# Shaping a nanobody against acylphosphatase

The surface this nanobody covers on acylphosphatase is mostly helical, with a hydrophobic patch of methionines and leucines bordered by charged side chains. Every structure and binding outcome here is computed by a prediction model, and none is measured at the bench.

Target sequence: MAEQIKSASRERMTILGDVDAVSFVPWIRRHAAKLGLVQTISSTSTGRIELDVAGPVELIDMMEMGCSLGPIDVWVEAIHRAPIKGETG

Starting nanobody: QVQLQESGGGLVQPGGSLRLSCAASGFTFSSSGMSWVRQAPGKGLEVVSDIFSSGGTTYYADSVRGRFTISRDNAKNTLYLQMNSLKPEDTAVYYCAKPGRRTSGIPEPYRGPGTQVTVSS

This is the structural model for those sequences.
């Protein structure tokens, strides 16, 4: 297995919208895992999902794009990304 | 400016095959991950497959795994989707897409105008 480990980035991703479908959180976990991203969902509430993602920035960009285009059962209104550079970064 | 142009769609019977192509220009193709997404009539968008800039890492939606293969030719700035064992539920407009990077707000991915795939007997 080729490792394309560029300097790993760690980001907080906040997904807003009609995102409460029971299928969306499992989809997020599966998509991140298949992209090779480490993810931790930090909170879910009505209309809002927060997660931390870690991995190459190219893959985080693709994860964000996938979420923003919307899996079939959700409607995403906004996604915010903020770096988590050592929490102090 | 980024330009993406899909081609290769058409009408095909269930069980048939199609190969989609996406010609890319206006950016360094070999440095960008790429995706195929699709939109069935009256439905939202679905990420079908992703591919890393080197071609090494891929993702497939469960609905297409084992039937579709994403690939790229970085020398030709072209993305491909080989679609085999097509089913009526694969009927959709297929778009190739690349990430548009944003630090806040809604991301604005780039995608082409799409190519229609219709699977019908």

Numbering runs sequentially along each chain, without an antibody scheme. At the start, binder G33 in CDR1 and S53 in CDR2 hydrogen-bond to target E58. Also in CDR2, binder D50, F52 and Y59 together cover target H31, K34, L35, E58, L59 and M62. The CDR3 prolines P99, P107 and P109 lie along the target helix carrying M65 and L69. This is our first working design, the one a variant is made from and compared with.

## S35L/I51Y/I106M

Q: Binder S35 grazes target M62 and M65, binder I51 grazes target M62, and binder I106 brushes target E77, A78 and I79. Does S35L/I51Y/I106M render the binder less effective at binding?

A: Yes, it is predicted to be less effective. No reliable pose emerges, so the new contacts are unknown. Larger side chains at binder 35 and 51 may crowd the methionines.

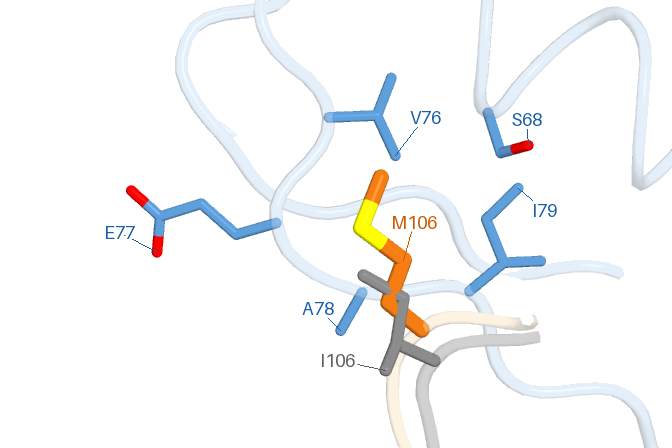
I106M beside target S68 and V76 to I79, with the old side chain gray, the new one orange and target residues blue. Each close-up shows one of several predicted models, with close polar atoms joined by dashes; the text goes by what most predictions agree on, which may be fewer bonds.

## S53L/R102T/G105D

Q: Binder S53 hydrogen-bonds to target E58. In CDR3, R102 lightly touches target E64 and R81, and G105 skims target I79 and H80. What's the verdict on S53L/R102T/G105D?

A: Unfavourable, with weaker predicted binding and an uncertain pose. Leucine has no hydroxyl to offer target E58, a plausible cost, though the other substitutions may contribute.

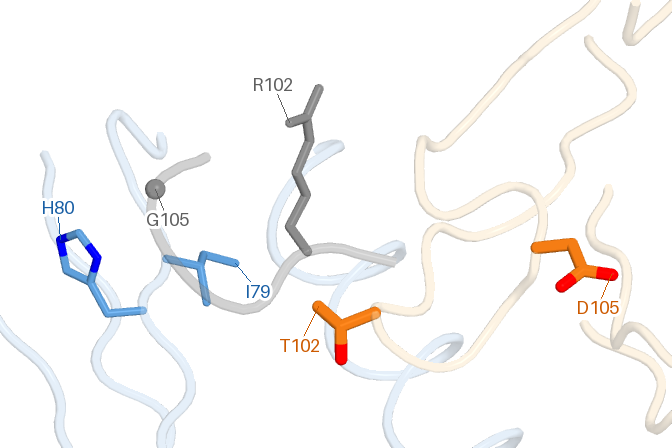
R102T/G105D near target I79 and H80, with the variant laid onto the earlier design's pose.

## K98G/I106L

Q: In CDR3, K98 just reaches target M65, and I106 brushes target E77 to I79. What does K98G/I106L do to binding?

A: It weakens predicted binding, and the binder cannot be placed with confidence. Glycine allows the backbone more freedom, so it may loosen the base of CDR3.

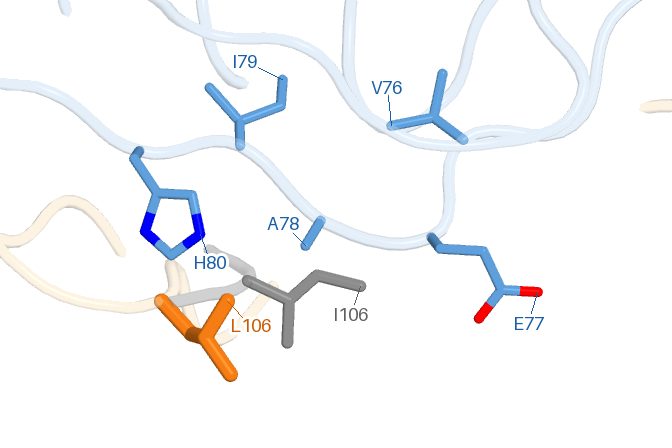
I106L beside target V76 to H80.

## S31M/D50S/S53R

Q: Binder S31 grazes target E58, binder S53 hydrogen-bonds to it, and binder D50 rests against target L35 and M62. Up, down, or flat: how does S31M/D50S/S53R affect binding?

A: Down, in the prediction, with no dependable pose. Arginine near a glutamate sounds attractive, but its long side chain probably cannot reproduce serine's close hydrogen bond. Shortening binder D50 may also cost packing.

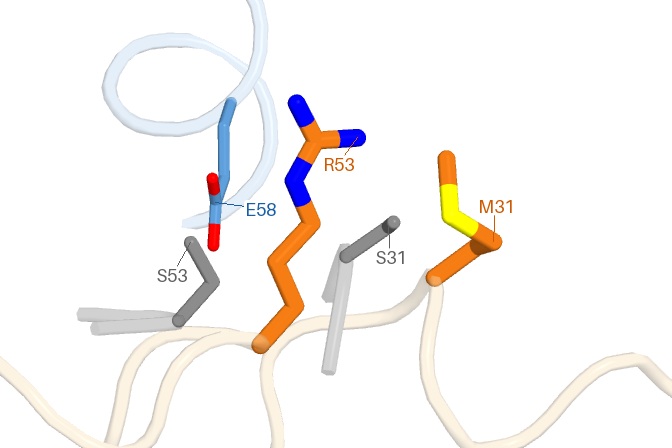
S53R and S31M around target E58.

## T57N/P99L/P109L

Q: Binder T57 has no steady contact. Binder P99 lies against target D61 and M65, and binder P109 against target M65 and L69. Does T57N/P99L/P109L make the binder less effective?

A: Yes, predicted binding falls, and the pose is unresolved. Leucine is hydrophobic but lacks the ring that restrains proline's backbone, so CDR3 may lose its shape.

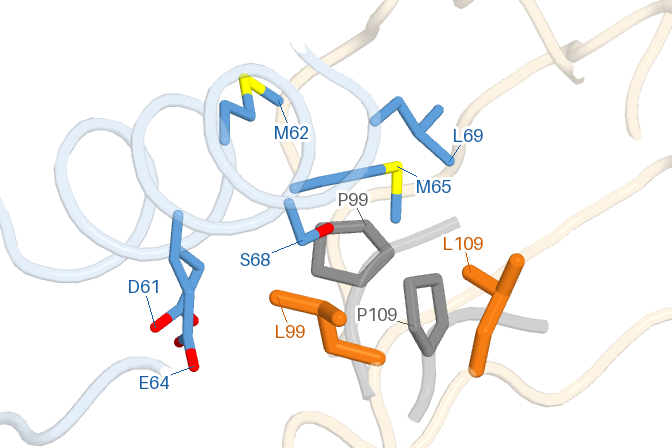
P99L/P109L along target D61, M65 and L69.

## S35F/I106Y

Q: Binder S35 sits at the edge of target M62 and M65, and binder I106 at the edge of target E77 to I79. What's the verdict on S35F/I106Y?

A: Unfavourable: modelled binding is weaker, with no trustworthy pose. A light contact need not mean an empty pocket, and these rings may not fit.

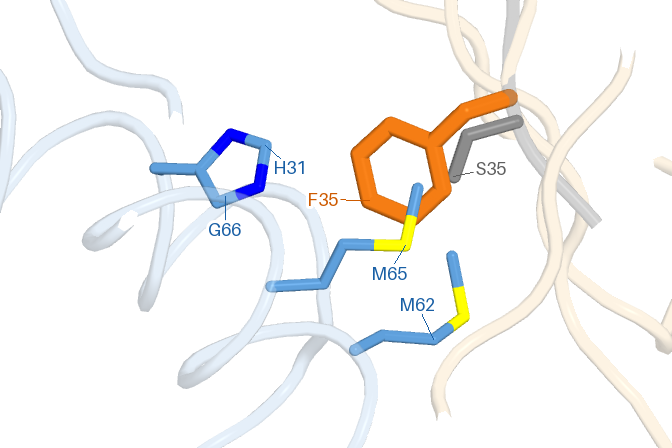
S35F among target H31, M62, M65 and G66.

## S31D/S35M/R101K

Q: In CDR1, S31 grazes target E58 and S35 grazes target M62 and M65. Binder R101 has no regular partner. What does S31D/S35M/R101K do to binding?

A: It is predicted to weaken binding, and the placement is uncertain. Aspartate could repel target E58, while methionine again adds bulk at binder 35.

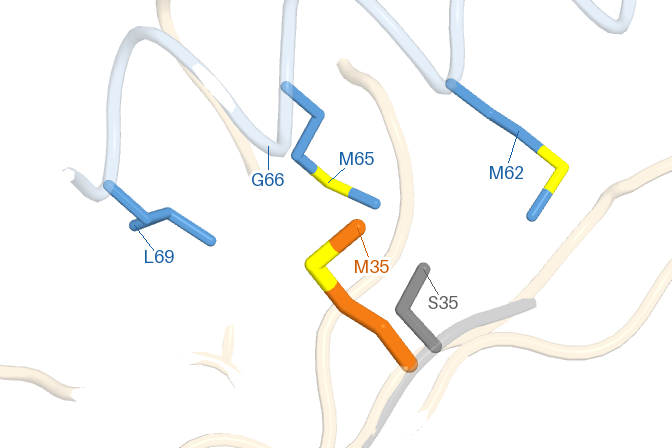
S35M near target M62, M65, G66 and L69.

## G33E/S54Y/I106L

Q: Binder G33 hydrogen-bonds through its backbone to target E58. Binder S54 has no steady contact, and binder I106 skims target E77 to I79. Up, down, or flat: where does G33E/S54Y/I106L take binding?

A: Down, as computed, without a reliable pose. Glutamate at binder 33 probably brings unwelcome size and negative charge next to target E58.

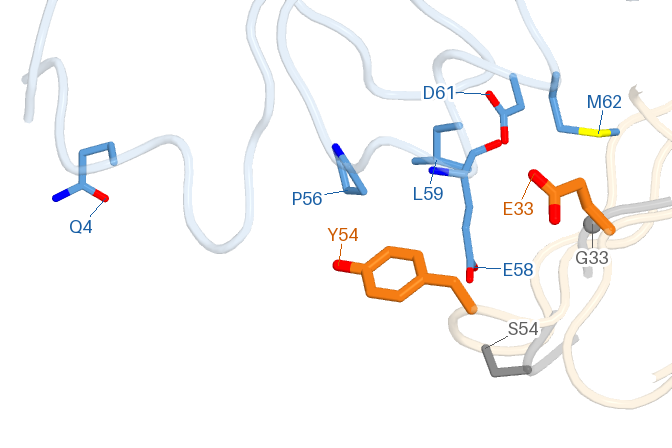
G33E/S54Y near target E58, L59, D61 and M62.

## P99I/P107R

Q: Binder P99 rests on target D61 and M65, and binder P107 on target E64, S68 and I79. Does P99I/P107R render the binder less effective?

A: Yes, less effective in the model, which settles on no clear pose. Arginine could in principle pair with target E64, but its bulk, or branched isoleucine at binder 99, may disturb the loop.

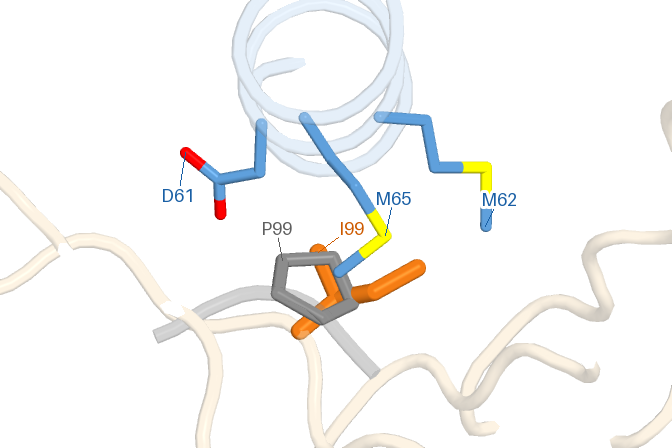
P99I beside target D61, M62 and M65.

## S31L/Y59D/R102Y

Q: Binder Y59 leans on target H31 and K34. More lightly, binder S31 touches target E58, and binder R102 touches target E64 and R81. What's the verdict on S31L/Y59D/R102Y?

A: Unfavourable, with weaker binding expected. Aspartate might seem suited to target K34, but without a dependable pose, contacts cannot explain the result.

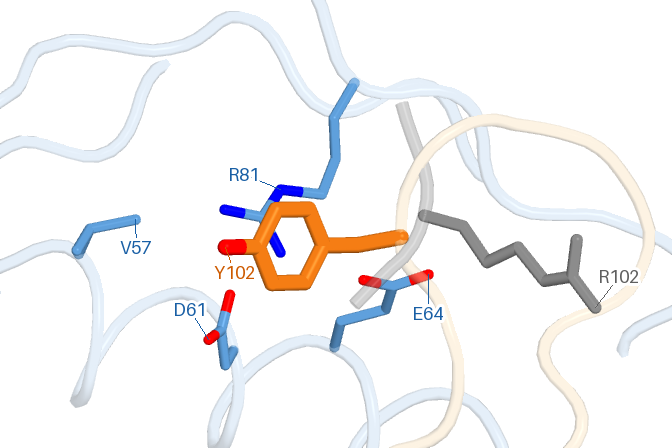
R102Y near target V57, D61, E64 and R81.

## S35D/Y59W/G105R

Q: Binder S35 grazes target M62 and M65, binder Y59 lies against target H31 and K34, and binder G105 skims target I79 and H80. What does S35D/Y59W/G105R do to binding?

A: It weakens computed binding and leaves the pose in doubt. Burying a charge beside methionines is probably costly, and tryptophan may be too large for its site.

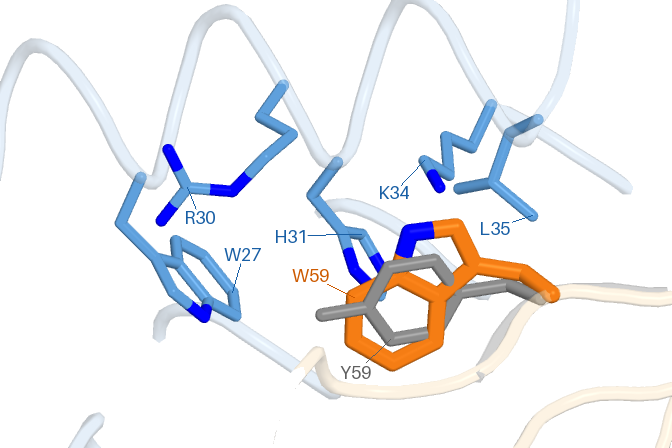
Y59W near target W27, H31 and K34, with the variant laid onto the earlier design's pose.

## G33A/S35A/I106A

Q: Binder G33 makes its backbone hydrogen bond to target E58. Binder S35 grazes the two target methionines, and binder I106 brushes target E77 to I79. Up, down, or flat: how does G33A/S35A/I106A affect binding?

A: Flat: predicted binding is about the same, so the starting nanobody remains the working design. Binder A33 packs against target E58 and M62 in place of the hydrogen bond, binder A35 still grazes the methionines, and binder A106 has no steady contact. Small side chains seem tolerated at all three positions.

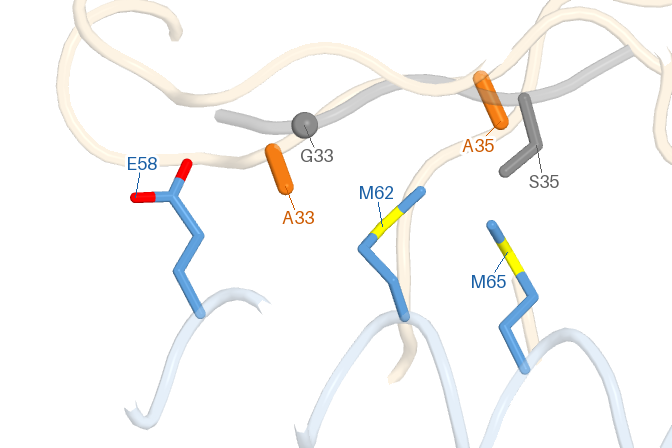
G33A/S35A beside target E58, M62 and M65.

## F52L/P99L/P107A

Q: Binder F52 covers target E58 and L59. Binder P99 meets target D61 and M65, and binder P107 meets target E64, S68 and I79. Does F52L/P99L/P107A leave the binder less effective?

A: Yes, by prediction, and no convincing pose is found. Removing an aromatic ring and two prolines may cost both packing and rigidity, though we cannot apportion the loss.

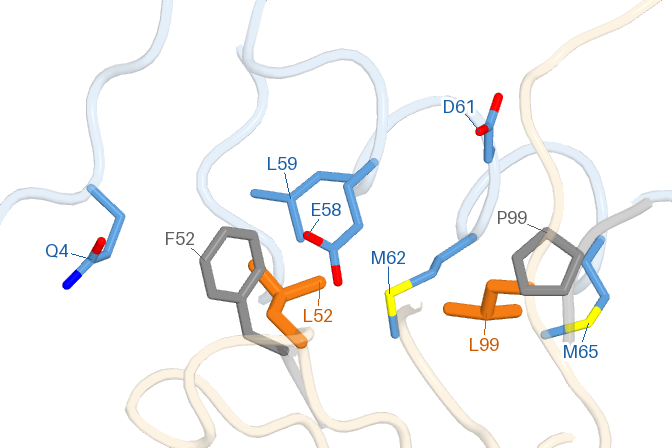
F52L/P99L near target E58, L59, M62 and M65, with the variant laid onto the earlier design's pose.

## Y59T/P107A

Q: Binder Y59 leans on target H31 and K34, and binder P107 on target E64, S68 and I79. What's the verdict on Y59T/P107A?

A: Favourable: predicted binding improves, and this variant becomes the working design. Binder T59 rests against target K34 and L35, while binder A107 only brushes target E64. Binder Y60 gains a backbone hydrogen bond to target K34, perhaps because the smaller threonine lets the backbone approach. P107A also appears in the previous variant, which points to F52L or P99L as the trouble there.

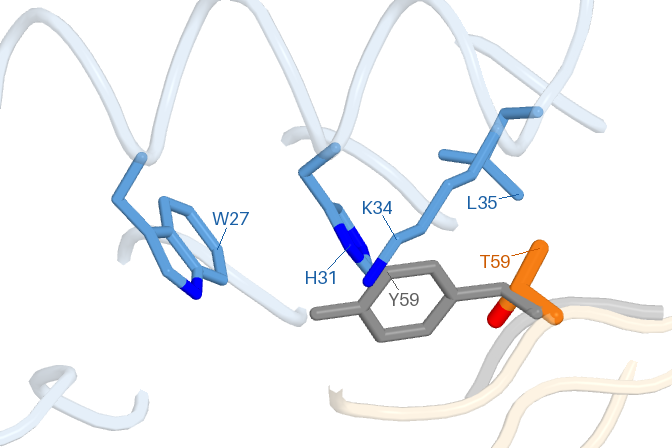
Y59T beside target W27, H31, K34 and L35.

## M34L/R102Q/I106N

Q: In the working design, binder M34 grazes target M62, binder R102 sits near the like charge of target R81, and binder I106 rests on target A78. What does M34L/R102Q/I106N do to binding?

A: It greatly strengthens predicted binding, and all three substitutions join the working design. Binder Q102 hydrogen-bonds to and packs against target D61. Binder L34 still grazes target M62, and binder N106 has no steady contact. Elsewhere, binder R101 gains packing and a salt bridge with target E64, and binder V47 trades target G66 for H31.

Neutral glutamine plausibly eases repulsion while offering an amide that reaches target D61, which the earlier threonine and tyrosine lack. Still, no variant isolates it.

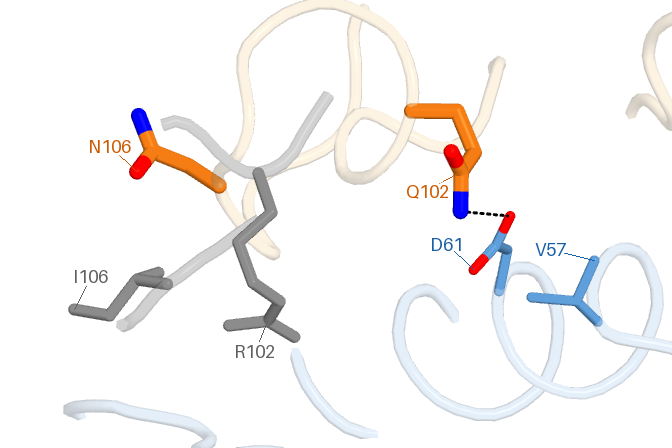
R102Q/I106N with target V57 and D61, the old binder laid onto the new pose.

## F52Y/T57S/K98W

Q: Binder F52 now nestles against target L35, L59 and M62. Binder T57 has no regular partner, and binder K98 just reaches target M65. Up, down, or flat: how does F52Y/T57S/K98W affect binding?

A: Down, and steeply, in the prediction, so the working design stands. Of those three target partners, binder Y52 keeps only L59. Binder S57 stays free, and binder W98 merely grazes target M65. Binder Q102 loses its hold on target D61, and binder R101 loses a hydrogen bond to the backbone of target I79. The added hydroxyl may suit the hydrophobic patch poorly, while tryptophan may displace CDR3.

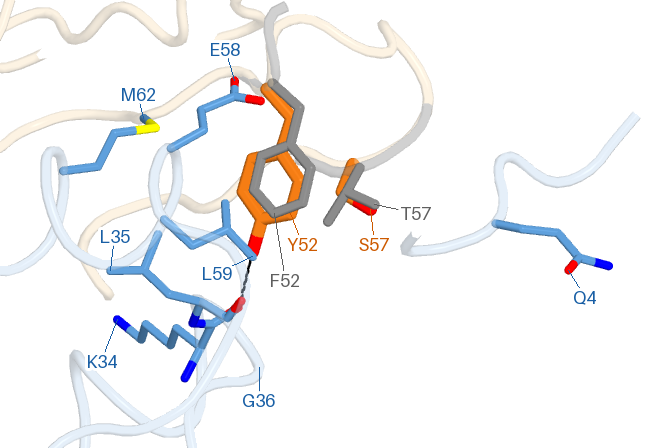
F52Y/T57S near target K34, L35, L59 and M62.

## T59Y/P99L

Q: Binder T59 rests on target K34, and binder P99 on target D61, M62 and M65. Does T59Y/P99L render the binder less effective?

A: Yes, far less effective as modelled, and neither substitution is kept. The pose shifts: binder Y59 lands on target L35, L59 and M62, while binder L99 keeps the methionines but loses target D61. Binder D50 and F52 leave target L35, with F52 gaining target E58, and binder V47 leaves target H31. The larger side chains seem to push the binder out of register.

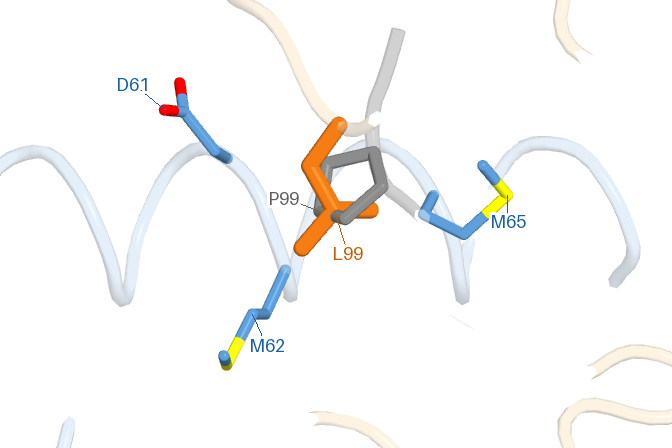
P99L beside target D61, M62 and M65.

## T59Y/A107P

Q: Binder T59 lies against target K34, and binder A107 now against target E64 and I79. What's the verdict on T59Y/A107P, which restores two starting residues?

A: Unfavourable, with far weaker predicted binding and no reliable pose. The working design apparently depends on at least one of the smaller residues, perhaps to seat closely.

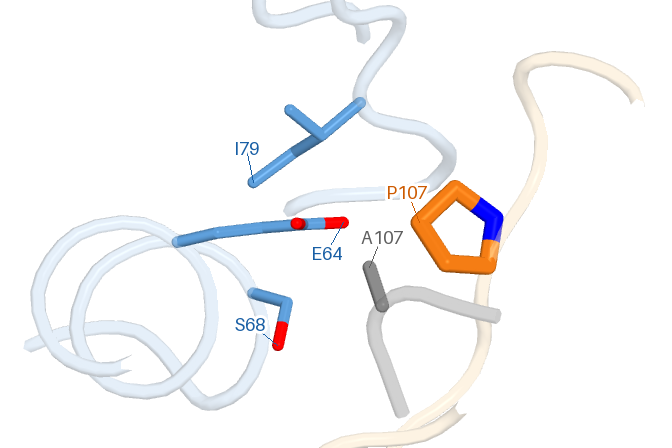
A107P near target E64, S68 and I79.

## What this target wants from a binder

The best design overall is M34L/Y59T/R102Q/I106N/P107A, with a confidently modelled interface and far better predicted binding than the start.

Final sequence: QVQLQESGGGLVQPGGSLRLSCAASGFTFSSSGLSWVRQAPGKGLEVVSDIFSSGGTTTYADSVRGRFTISRDNAKNTLYLQMNSLKPEDTAVYYCAKPGRQTSGNAEPYRGPGTQVTVSS

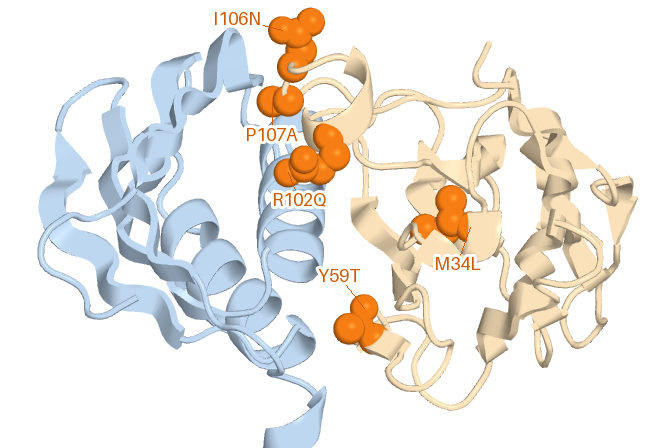
The whole final complex, with the target pale blue, the binder pale orange and side chains that differ from the start as orange spheres.

The predictions favour close hydrophobic cover of the target's helices. Binder F52 lies on target L35, L59 and M62, with binder D50 alongside. Binder P99 and P109 share target M65, and binder V37, L45 and P109 gather around target L69.

Around that patch, they favour polar partners for the target's charges. Binder G33 and S53 hydrogen-bond to target E58, binder Q102 meets target D61, and binder R101 pairs with target E64. Target K34 receives binder T59, the backbone of binder Y60 and a salt bridge from binder D62, which also reaches target R30. Compact residues are preferred at binder 59 and 107, while 106 needs no steady contact.

They disfavour bulk or negative charge at binder 33 and 35, large rings at 59, and replacement of binder F52, S53 or P99. Because every variant combines substitutions, each of these single-position preferences remains an inference.